# Designing a nanobody against an MmcQ/YjbR family protein

The target is a bacterial DNA-binding protein of the MmcQ/YjbR family. The site considered here draws on helices, strands and loops, and includes both nonpolar and charged residues.

Target sequence: MALALPEVAEGLCYGTPAFRVKNRLFARLWEDGETLVVSADSGTREALIKARPETFFVTDHYVSYDWVLVRLPAIAETELRDLITFAWRRKAPSALVAAVGGKSK

The binder is a nanobody of 118 residues, with three variable loops, CDR1 to CDR3, mounted on a framework.

Starting sequence: EVQLVESGGGLVQPGGSLTLSCAASGSTFSFIWMAWYRQAPGKKRELVAGINSGGTPNYADSVKGRFTISRDNAKNSVYLQMNSLRAEDTAVYYCAVIGFGVLLLPHWGQGTLVTVSS

This is the structural model for those sequences.
């Protein structure tokens, strides 16, 4: 099933694919072609790495920022979809997030 | 399921030229990114050139001015024109693609060998 997030623009960052919402980067492919850099708060990142260190990691370059690194061969499709959606929600304007999340009234 | 068919590798003398081709099939979605990577013996795989859906290319410094990447969206194909080849360009060249809506997972070809030797 295709990933459908509104207002996602693709471009390049350091010569590889980068994904933005309203000009805010939420994911990018690393130069190795098998590592995805994804927006995540430090608490979420720490929990992911502790739970699945074969899949998630961080380097010294990223440890002071809100990013987690994902080994793409090691992650299940459904988990990757959820993680990218989470990163998109962190970077998207609140009005856009509300529109996508559905208004239960 | 995406299938990648690479062609155009071979043996060429220094200063020569070679054109690599990669055709992607098995998907009706446009690819948002197509690229060539290479791996020489004993080295990590490295990006050679990439091109996004709008045709904006990016090149490794080592190939700028010598290599040209292009794509044909109607054929879901990507090409690498390699000119002024050097011995250090010897490697297995891999095609890689990312499809729109295909979860941002790269799909890889099997590779085609390019040997630059006198």
């Amino acid at each position: 099933m295709a990933l459908a997030l509104p207002e996602v623009a693709e471009g390049l960052c350091y010569g590889t694919p980068a994904f933005r919402v309203k000009n805010r980067l939420f994911a990018r492919l690393w130069e190795d072609g098998e590592t995805l850099v994804v927006s995540a708060d430090s608490g979420t990142r720490e929990a992911l790495i502790k739970a699945r260190p074969e899949t998630f990691f961080v380097t010294d370059h990223y440890v002071s920022y809100d990013w987690v690194l994902v080994r793409l061969p090691a992650i299940a499709e459904t988990e990757l979809r959820d993680l990218i959606t989470f990163a998109w929600r962190r970077k998207a304007p609140s009005a856009l997030v509300a529109a996508v999340g559905g208004k239960s009234k | 399921e995406v299938q990648l068919v690479e062609s155009g590798g071979g043996l060429v003398q220094p200063g020569g030229s070679l054109t690599l081709s990669c055709a992607a099939s098995g998907s009706t979605f446009s690819f948002i990114w197509m690229a060539w990577y290479r791996q020489a013996p004993g080295k990590k795989r490295e990006l050679v050139a990439g091109i996004n859906s709008g045709g904006t290319p990016n090149y490794a410094d080592s190939v700028k001015g010598r290599f040209t990447i292009s794509r044909d969206n109607a054929k879901n194909s990507v090409y690498l024109q390699m000119n002024s080849l050097r011995a250090e360009d010897t490697a297995v060249y891999y095609c890689a693609v990312i499809g729109f809506g295909v979860l941002l997972l790269p799909h890889w070809g099997q590779g085609t060998l390019v040997t630059v030797s006198s």

Every structure and effect described here comes from computation rather than measurement. Residues are numbered sequentially along each chain, not by an antibody convention. Each round modifies the best design so far, called the parent sequence, and is compared with it.

## Round 1: T56H and L103Q

With T56H in CDR2 and L103Q in CDR3, predicted binding gets worse. Neither the starting design nor this variant can be placed reliably on the target, so contacts offer no explanation. The starting design remains the parent sequence.

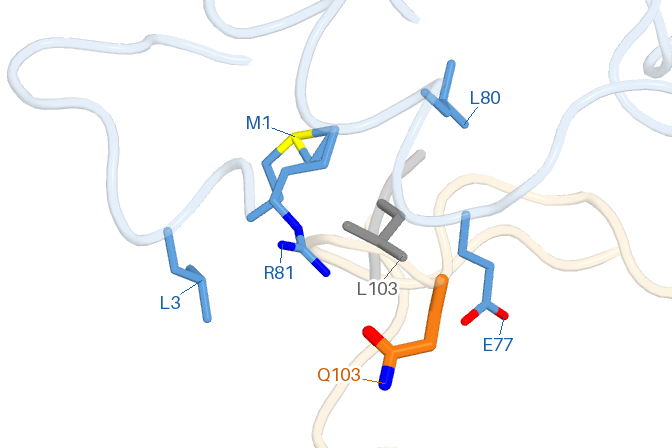
L103Q is shown with the old side chain in gray, the new one in orange, and target Met1, Leu3, Glu77, Leu80 and Arg81 in blue. These views use one predicted model apiece and draw its polar contacts as dashes; the text counts only contacts that most of the models share.

## Round 2: S53E and G101H

Modeling suggests that S53E in CDR2 and G101H in CDR3 together loosen binding. They add a negative charge and an imidazole ring, but the binder's placement stays too uncertain to interpret. Neither is kept.

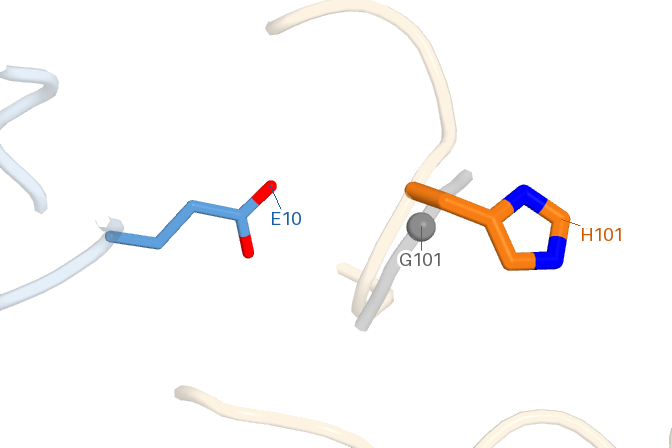
G101H is shown with target Glu10, the old binder overlaid on the new pose.

## Round 3: S53N and T56Y

The CDR2 pair S53N and T56Y weakens the predicted interaction. Both side chains grow and can still form hydrogen bonds, yet no dependable binding arrangement emerges. The parent sequence is unchanged.

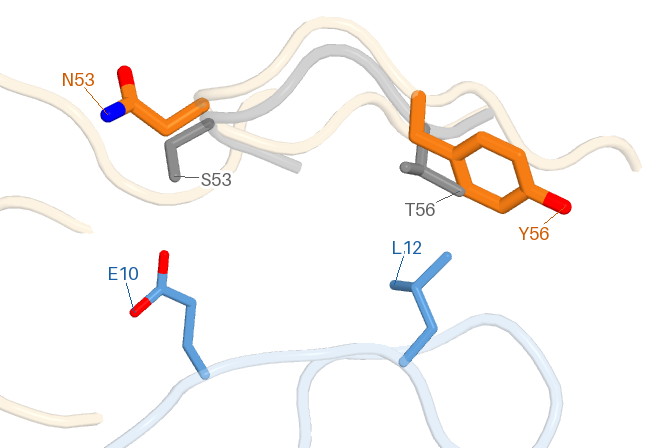
S53N and T56Y are shown with target Glu10 and Leu12.

## Round 4: N52L

With N52L in CDR2, the modeled association improves. The binder now takes a defined position, with its Leu52 resting against Gly11 and Leu12 on a target strand.

Leucine is close to asparagine in size, but has no amide that needs hydrogen-bond partners when buried. It plausibly fits better against the nonpolar side chain of Leu12 and the open surface at Gly11. N52L enters the parent sequence.

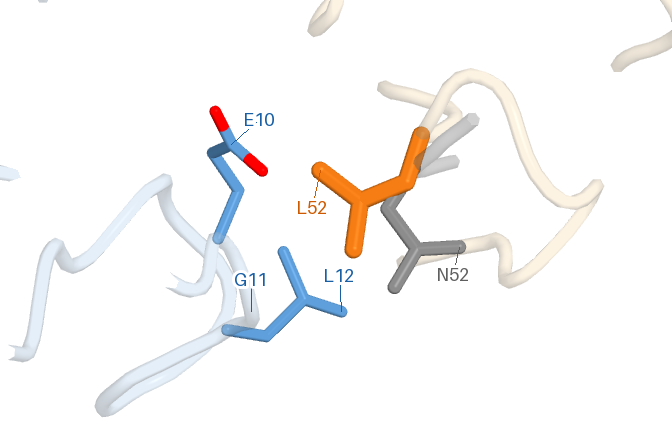
N52L is shown with target Glu10, Gly11 and Leu12.

## Round 5: W33Y and L52M

Think of W33Y with L52M as a downgrade to predicted binding. In the parent sequence, Trp33 of CDR1 lies against target Leu12, Thr16 and Pro17, adjoining the patch covered by binder Leu52. The variant has no reliable placement. Either the smaller ring or the more flexible methionine could be responsible, and both are discarded.

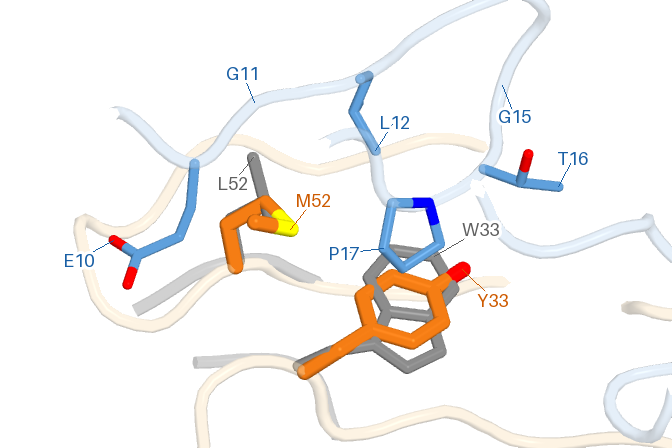
L52M and W33Y are shown with target Glu10, Gly11, Leu12, Gly15, Thr16 and Pro17.

## Round 6: G99K and L103N

The CDR3 substitutions G99K and L103N, taken together, neither help nor hurt computed binding appreciably. Position 99 has no lasting target contact as glycine or lysine. Binder Leu103 touches target Glu77, whereas Asn103 also hydrogen-bonds to it and reaches Leu80 and Arg81.

Elsewhere, the binder gains contacts with target Ala2 and Leu3, while its Trp33 loses target Thr16. Added contacts evidently need not make a better design, and the parent sequence stands.

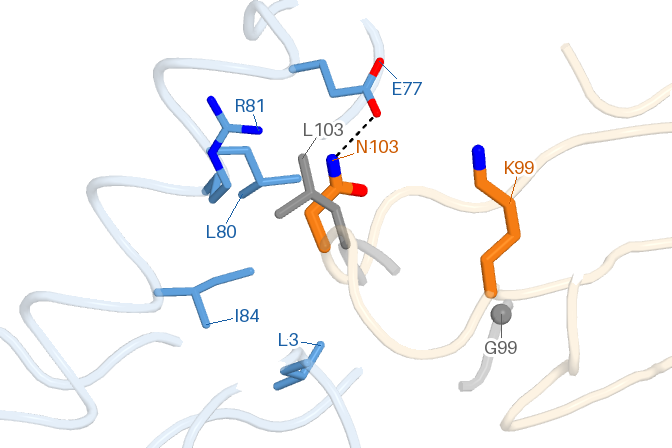
L103N and G99K are shown with target Leu3, Glu77, Leu80, Arg81 and Ile84.

## Round 7: V102G and L105R

When it comes to V102G and L105R in CDR3, predicted binding gets better. Gly102 gives up the valine's contact with target Ala2. At position 105, leucine's packing against target Leu72 and Leu80 gives way to hydrogen bonds from arginine to the backbone of target Leu72 and Ile75.

Arginine carries hydrogen-bond donors at the end of a long chain, which suits it to reaching backbone carbonyls. That may explain the gain, although the flexibility of glycine could also contribute. Both substitutions are carried forward.

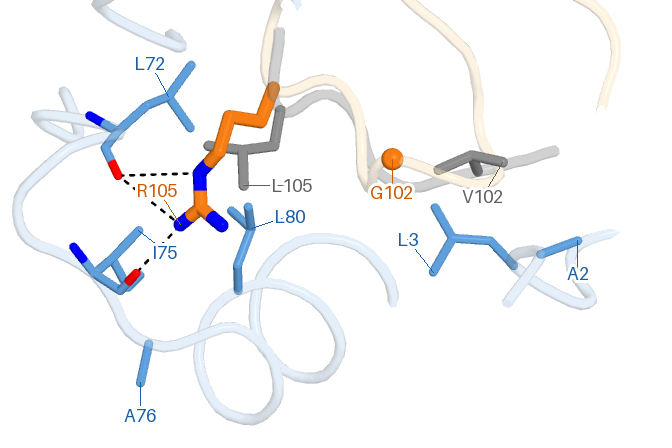
L105R and V102G are shown with target Ala2, Leu3, Leu72, Ile75, Ala76 and Leu80.

## Round 8: G101Y and R105Y

The modeled complex suggests that G101Y with R105Y loosens binding. Binder Gly101 only grazes target Met1 and Ala2, while Tyr101 lies against Ala4, Leu5 and Arg81. Binder Tyr105 keeps the hydrogen bond to target Ile75 and packs against Ile75, Glu77 and Leu80, but lacks the bond to Leu72.

Binder Leu103 also loses target Leu80 and Arg81, so the rings may gain their contacts at a neighbor's expense. Neither is retained.

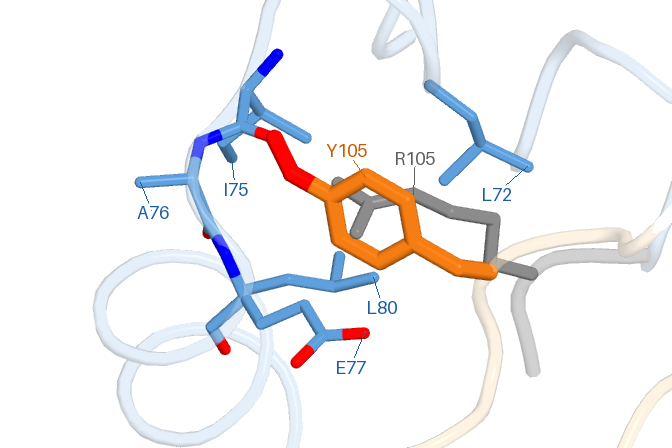
R105Y is shown with target Leu72, Ile75, Ala76, Glu77 and Leu80.

## Round 9: P57T and P106R

The combination of P57T and P106R greatly weakens the predicted interaction. In the parent sequence, Pro57 of CDR2 brushes target Leu12, and Pro106 of CDR3 sits against target Leu29 and Gly33. The variant cannot be positioned with confidence. A long, charged arginine may fit poorly where the compact Pro106 sits, but the effects are not separated here. The pair is dropped.

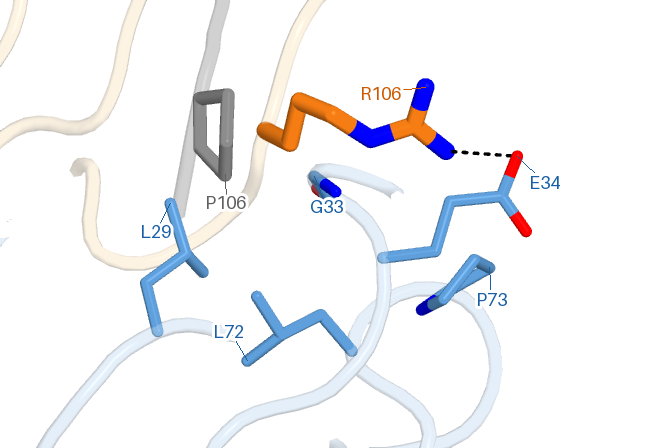
P106R is shown with target Leu29, Gly33, Glu34, Leu72 and Pro73.

## Round 10: L52N and R105L

With L52N and R105L, the modeled association deteriorates sharply. These reversions remove the leucine that covers target Gly11 and Leu12 and the arginine that bonds to target Leu72 and Ile75, and the placement becomes uncertain. Only V102G still distinguishes this variant from the start, so that substitution alone does not establish a defined complex. The parent sequence is retained.

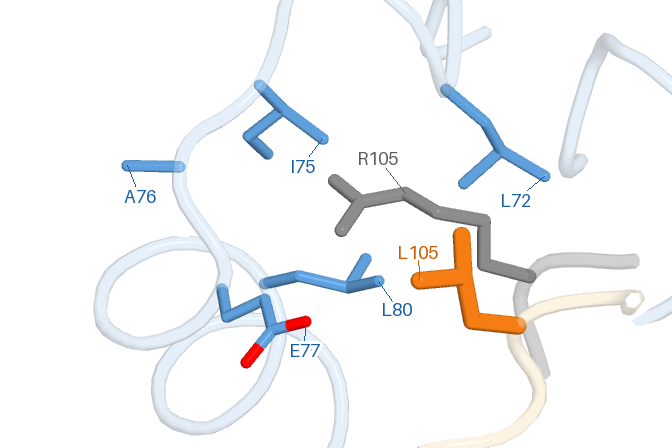
R105L is shown with target Leu72, Ile75, Ala76, Glu77 and Leu80.

## Round 11: P57T and I98L

Think of P57T with I98L as an upgrade to predicted binding. The substituted residues keep their partners: position 57 still skims target Leu12, and position 98 in CDR3 still meets target Leu29. Elsewhere, binder Trp33 gains target Thr16 and binder Thr56 gains target Leu12, while binder Asn58 loses a hydrogen bond to the backbone of target Gly15.

Releasing proline's backbone constraint or moving a side-chain branch may let the loops settle differently, but the contacts do not single out a cause. Both substitutions join the parent sequence.

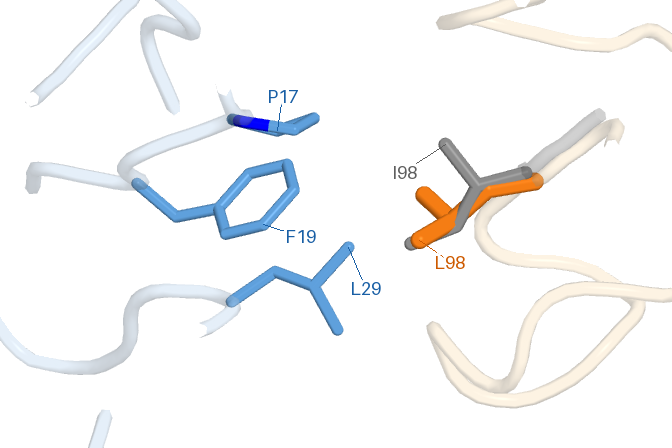
I98L is shown with target Pro17, Phe19 and Leu29.

## Round 12: R105G

Evaluated alone, R105G hurts computed binding severely. Arginine hydrogen-bonds to the backbone of target Leu72 and Ile75 and leans on Leu80, whereas glycine hardly reaches Leu72. Other CDR3 contacts shift, with binder Leu103 losing target Leu3 and Glu77.

This single substitution shows that the side chain matters in the model, probably both through its own bonds and by steadying the loop. Arg105 stays.

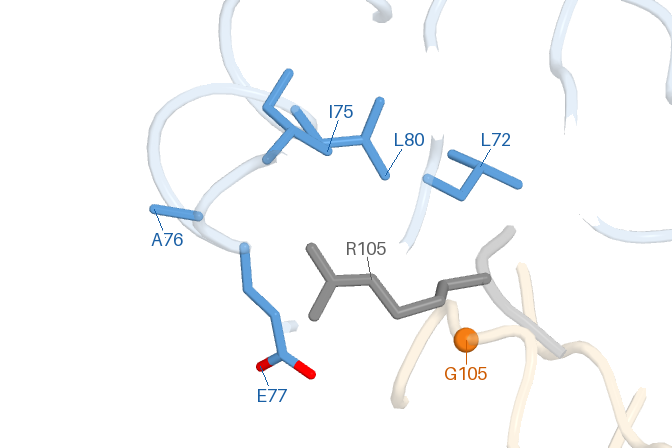
R105G is shown with target Leu72, Ile75, Ala76, Glu77 and Leu80.

## Round 13: L52N

As for L52N by itself, predicted binding gets much worse. Leucine's packing against target Gly11 and Leu12 is reduced to glancing contact with Glu10 and Leu12. In CDR3, binder Phe100 also loses target Leu3 and Val8. The result agrees with round 4 and supports the inference that this strand prefers a nonpolar partner to a similarly sized amide. Leu52 is kept.

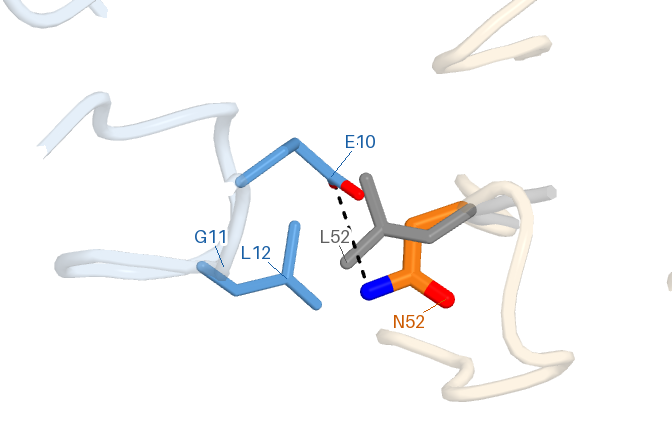
L52N is shown with target Glu10, Gly11 and Leu12.

## Round 14: N58Y and R105Y

The modeled complex suggests that N58Y with R105Y loosens binding greatly. Position 58 in CDR2 touches target Gly15 with either side chain. Binder Tyr105 spreads over target Ile75, Ala76, Glu77 and Leu80, but again hydrogen-bonds to Ile75 and not Leu72. Binder Phe100 and Leu103 both lose target Leu3.

Tyrosine seems an incomplete replacement for arginine, although here, as in round 8, another substitution may share the cost. The parent sequence stands.

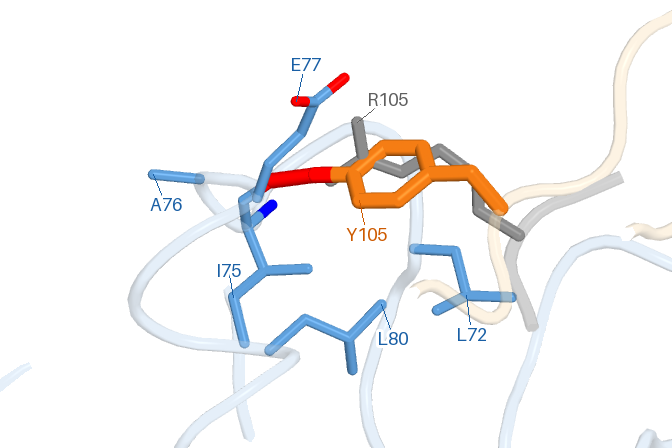
R105Y is shown with target Leu72, Ile75, Ala76, Glu77 and Leu80.

## Round 15: T56P and L104I

Together, T56P and L104I weaken the predicted interaction. Binder Thr56 rests on target Leu12, which proline scarcely reaches. Binder Ile104 meets the same nonpolar group as leucine, target Phe19, Leu36 and Ile84, but the adjacent binder Leu103 loses target Leu3 and Leu80. The cost could arise in either loop, and neither substitution is adopted.

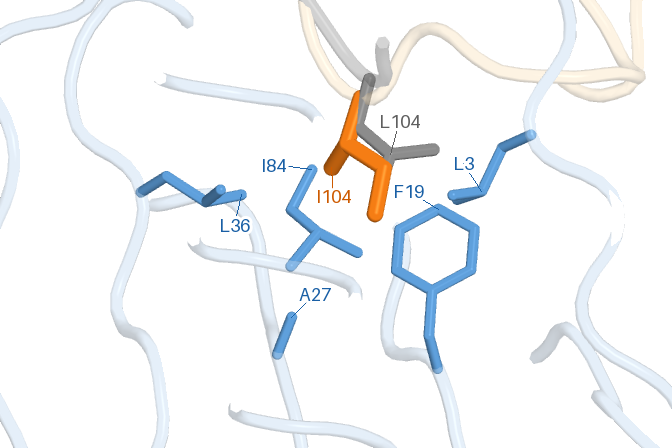
L104I is shown with target Leu3, Phe19, Ala27, Leu36 and Ile84.

## Round 16: L52R and L104I

With L52R and L104I, the modeled association deteriorates. Binder Arg52 keeps contact with target Leu12 and hydrogen-bonds to the backbone of Glu10, but no longer covers Gly11. Binder Ile104 again retains leucine's partners.

Both variants containing L104I fall behind, which hints that branching close to the backbone is unfavorable here, though neither isolates it. The parent sequence is unchanged.

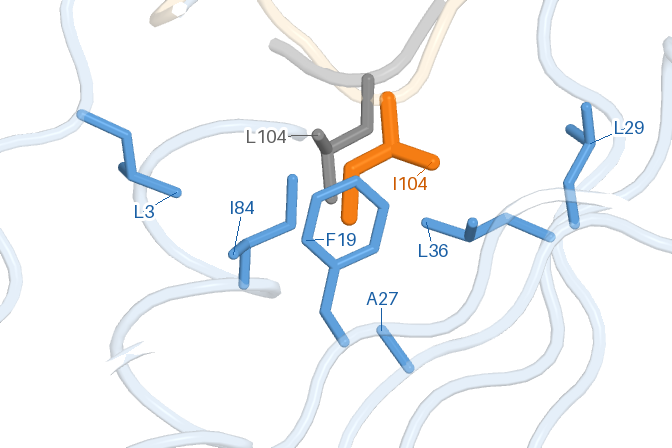
L104I is shown with target Leu3, Phe19, Ala27, Leu29, Leu36 and Ile84.

## Round 17: F100L and G101S

The CDR3 pair F100L and G101S amounts to a downgrade in predicted binding. Binder Phe100 nestles against target Leu3, Val8 and Phe19, whereas leucine makes no persistent contact. Position 101 stays at the margin, near target Ala2. The likeliest reading is that this patch needs the reach of the aromatic ring, although serine may also restrict the loop. Both are set aside.

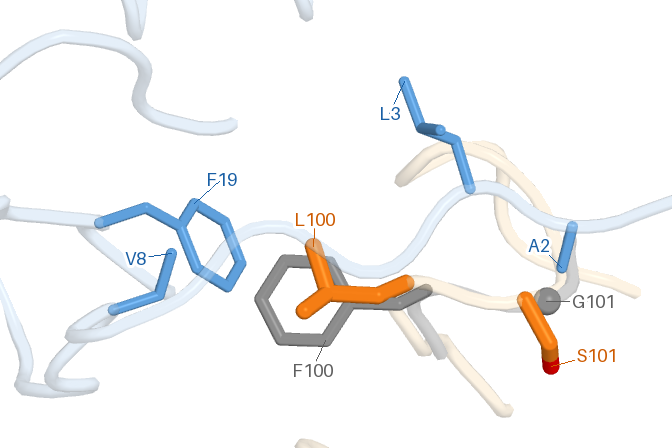
F100L and G101S are shown with target Ala2, Leu3, Val8 and Phe19.

## Round 18: L52W and L103Q

Evaluated together, L52W and L103Q hurt computed binding severely. Binder Trp52 extends over target Glu10 and Pro17 as well as Gly11 and Leu12. Binder Gln103 leaves leucine's partners, target Leu3, Glu77, Leu80 and Arg81, for Met1 and Ala2.

The backbone of binder Gly101 gains hydrogen bonds, but framework Tyr37 loses its bond to target Glu31. Such scattered changes suggest a shift to a less favorable position, which either substitution could drive. Neither is kept.

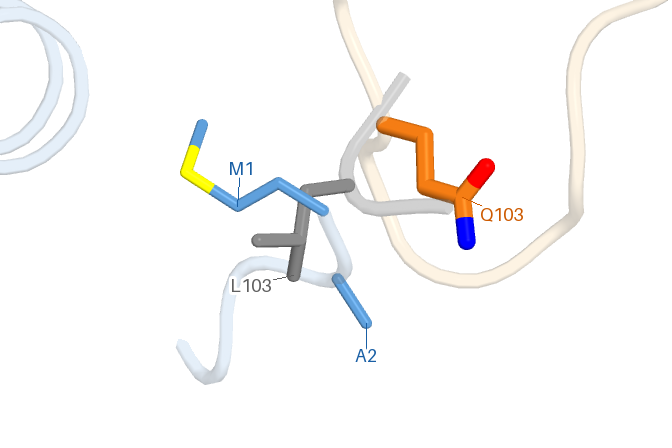
L103Q is shown with target Met1 and Ala2, the old binder overlaid on the new pose.

## Round 19: N58R

In the case of N58R, predicted binding gets much worse. Arginine keeps the contact with target Gly15 and adds a salt bridge to Glu31. However, binder Tyr37 loses its hydrogen bond to that glutamate's backbone, and binder Trp33 trades target Thr16 and Leu29 for Leu12. The new charge pair apparently fails to repay the disturbance around it, and Asn58 stays.

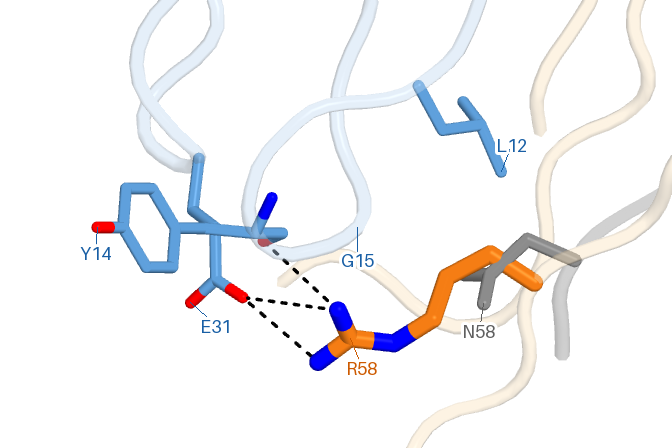
N58R is shown with target Leu12, Tyr14, Gly15 and Glu31.

## The resulting design: N52L, P57T, I98L, V102G and L105R

The best design overall is the parent sequence formed in round 11. Its predicted binding is far better than that of the start, and its interface is modeled with moderate confidence.

Final sequence: EVQLVESGGGLVQPGGSLTLSCAASGSTFSFIWMAWYRQAPGKKRELVAGILSGGTTNYADSVKGRFTISRDNAKNSVYLQMNSLRAEDTAVYYCAVLGFGGLLRPHWGQGTLVTVSS

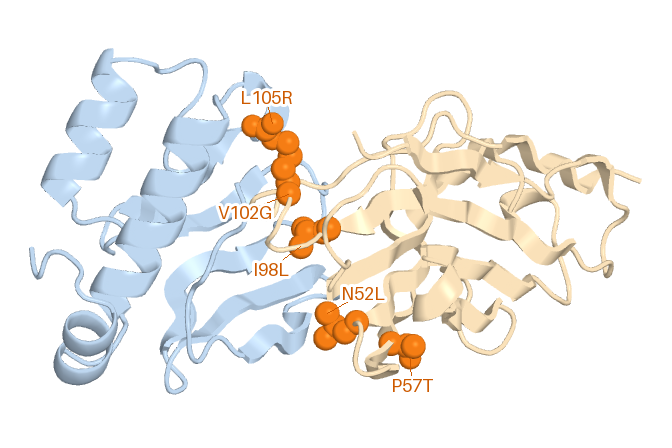
The whole final complex is shown with the target in pale blue, the binder in pale orange, and side chains that differ from the start as orange spheres.

## What this target wants from a binder

The clearest preferences come from single substitutions. The predictions favor nonpolar leucine over asparagine at binder position 52, against target Gly11 and Leu12. At 105 they favor arginine, which reaches the backbone of target Leu72 and Ile75, over glycine. At 58, beside target Gly15, they favor the modest asparagine over arginine.

Less directly, they favor a largely nonpolar CDR3. Its aromatic Phe100 meets target Leu3, Val8 and Phe19, its Leu104 meets target Phe19, Leu36 and Ile84, and its Leu98 and Pro106 meet target Leu29. Binder Leu103 lies along the target helix bearing Glu77, where asparagine also appears tolerable.

In CDR1, the broad ring of Trp33 covers target Thr16, Pro17 and Leu29. The framework adds contacts that no substitution tests, including a hydrogen bond from Tyr37 to the backbone of target Glu31 and a salt bridge from Arg45 to target Glu34.

Paired substitutions suggest caution with smaller side chains at binder positions 33 and 100, glutamine at 103, isoleucine at 104, tyrosine at 105 and arginine at 106. Overall, the predictions favor preserving nonpolar packing and hydrogen bonds to the target backbone, and avoiding added bulk or charge that displaces them.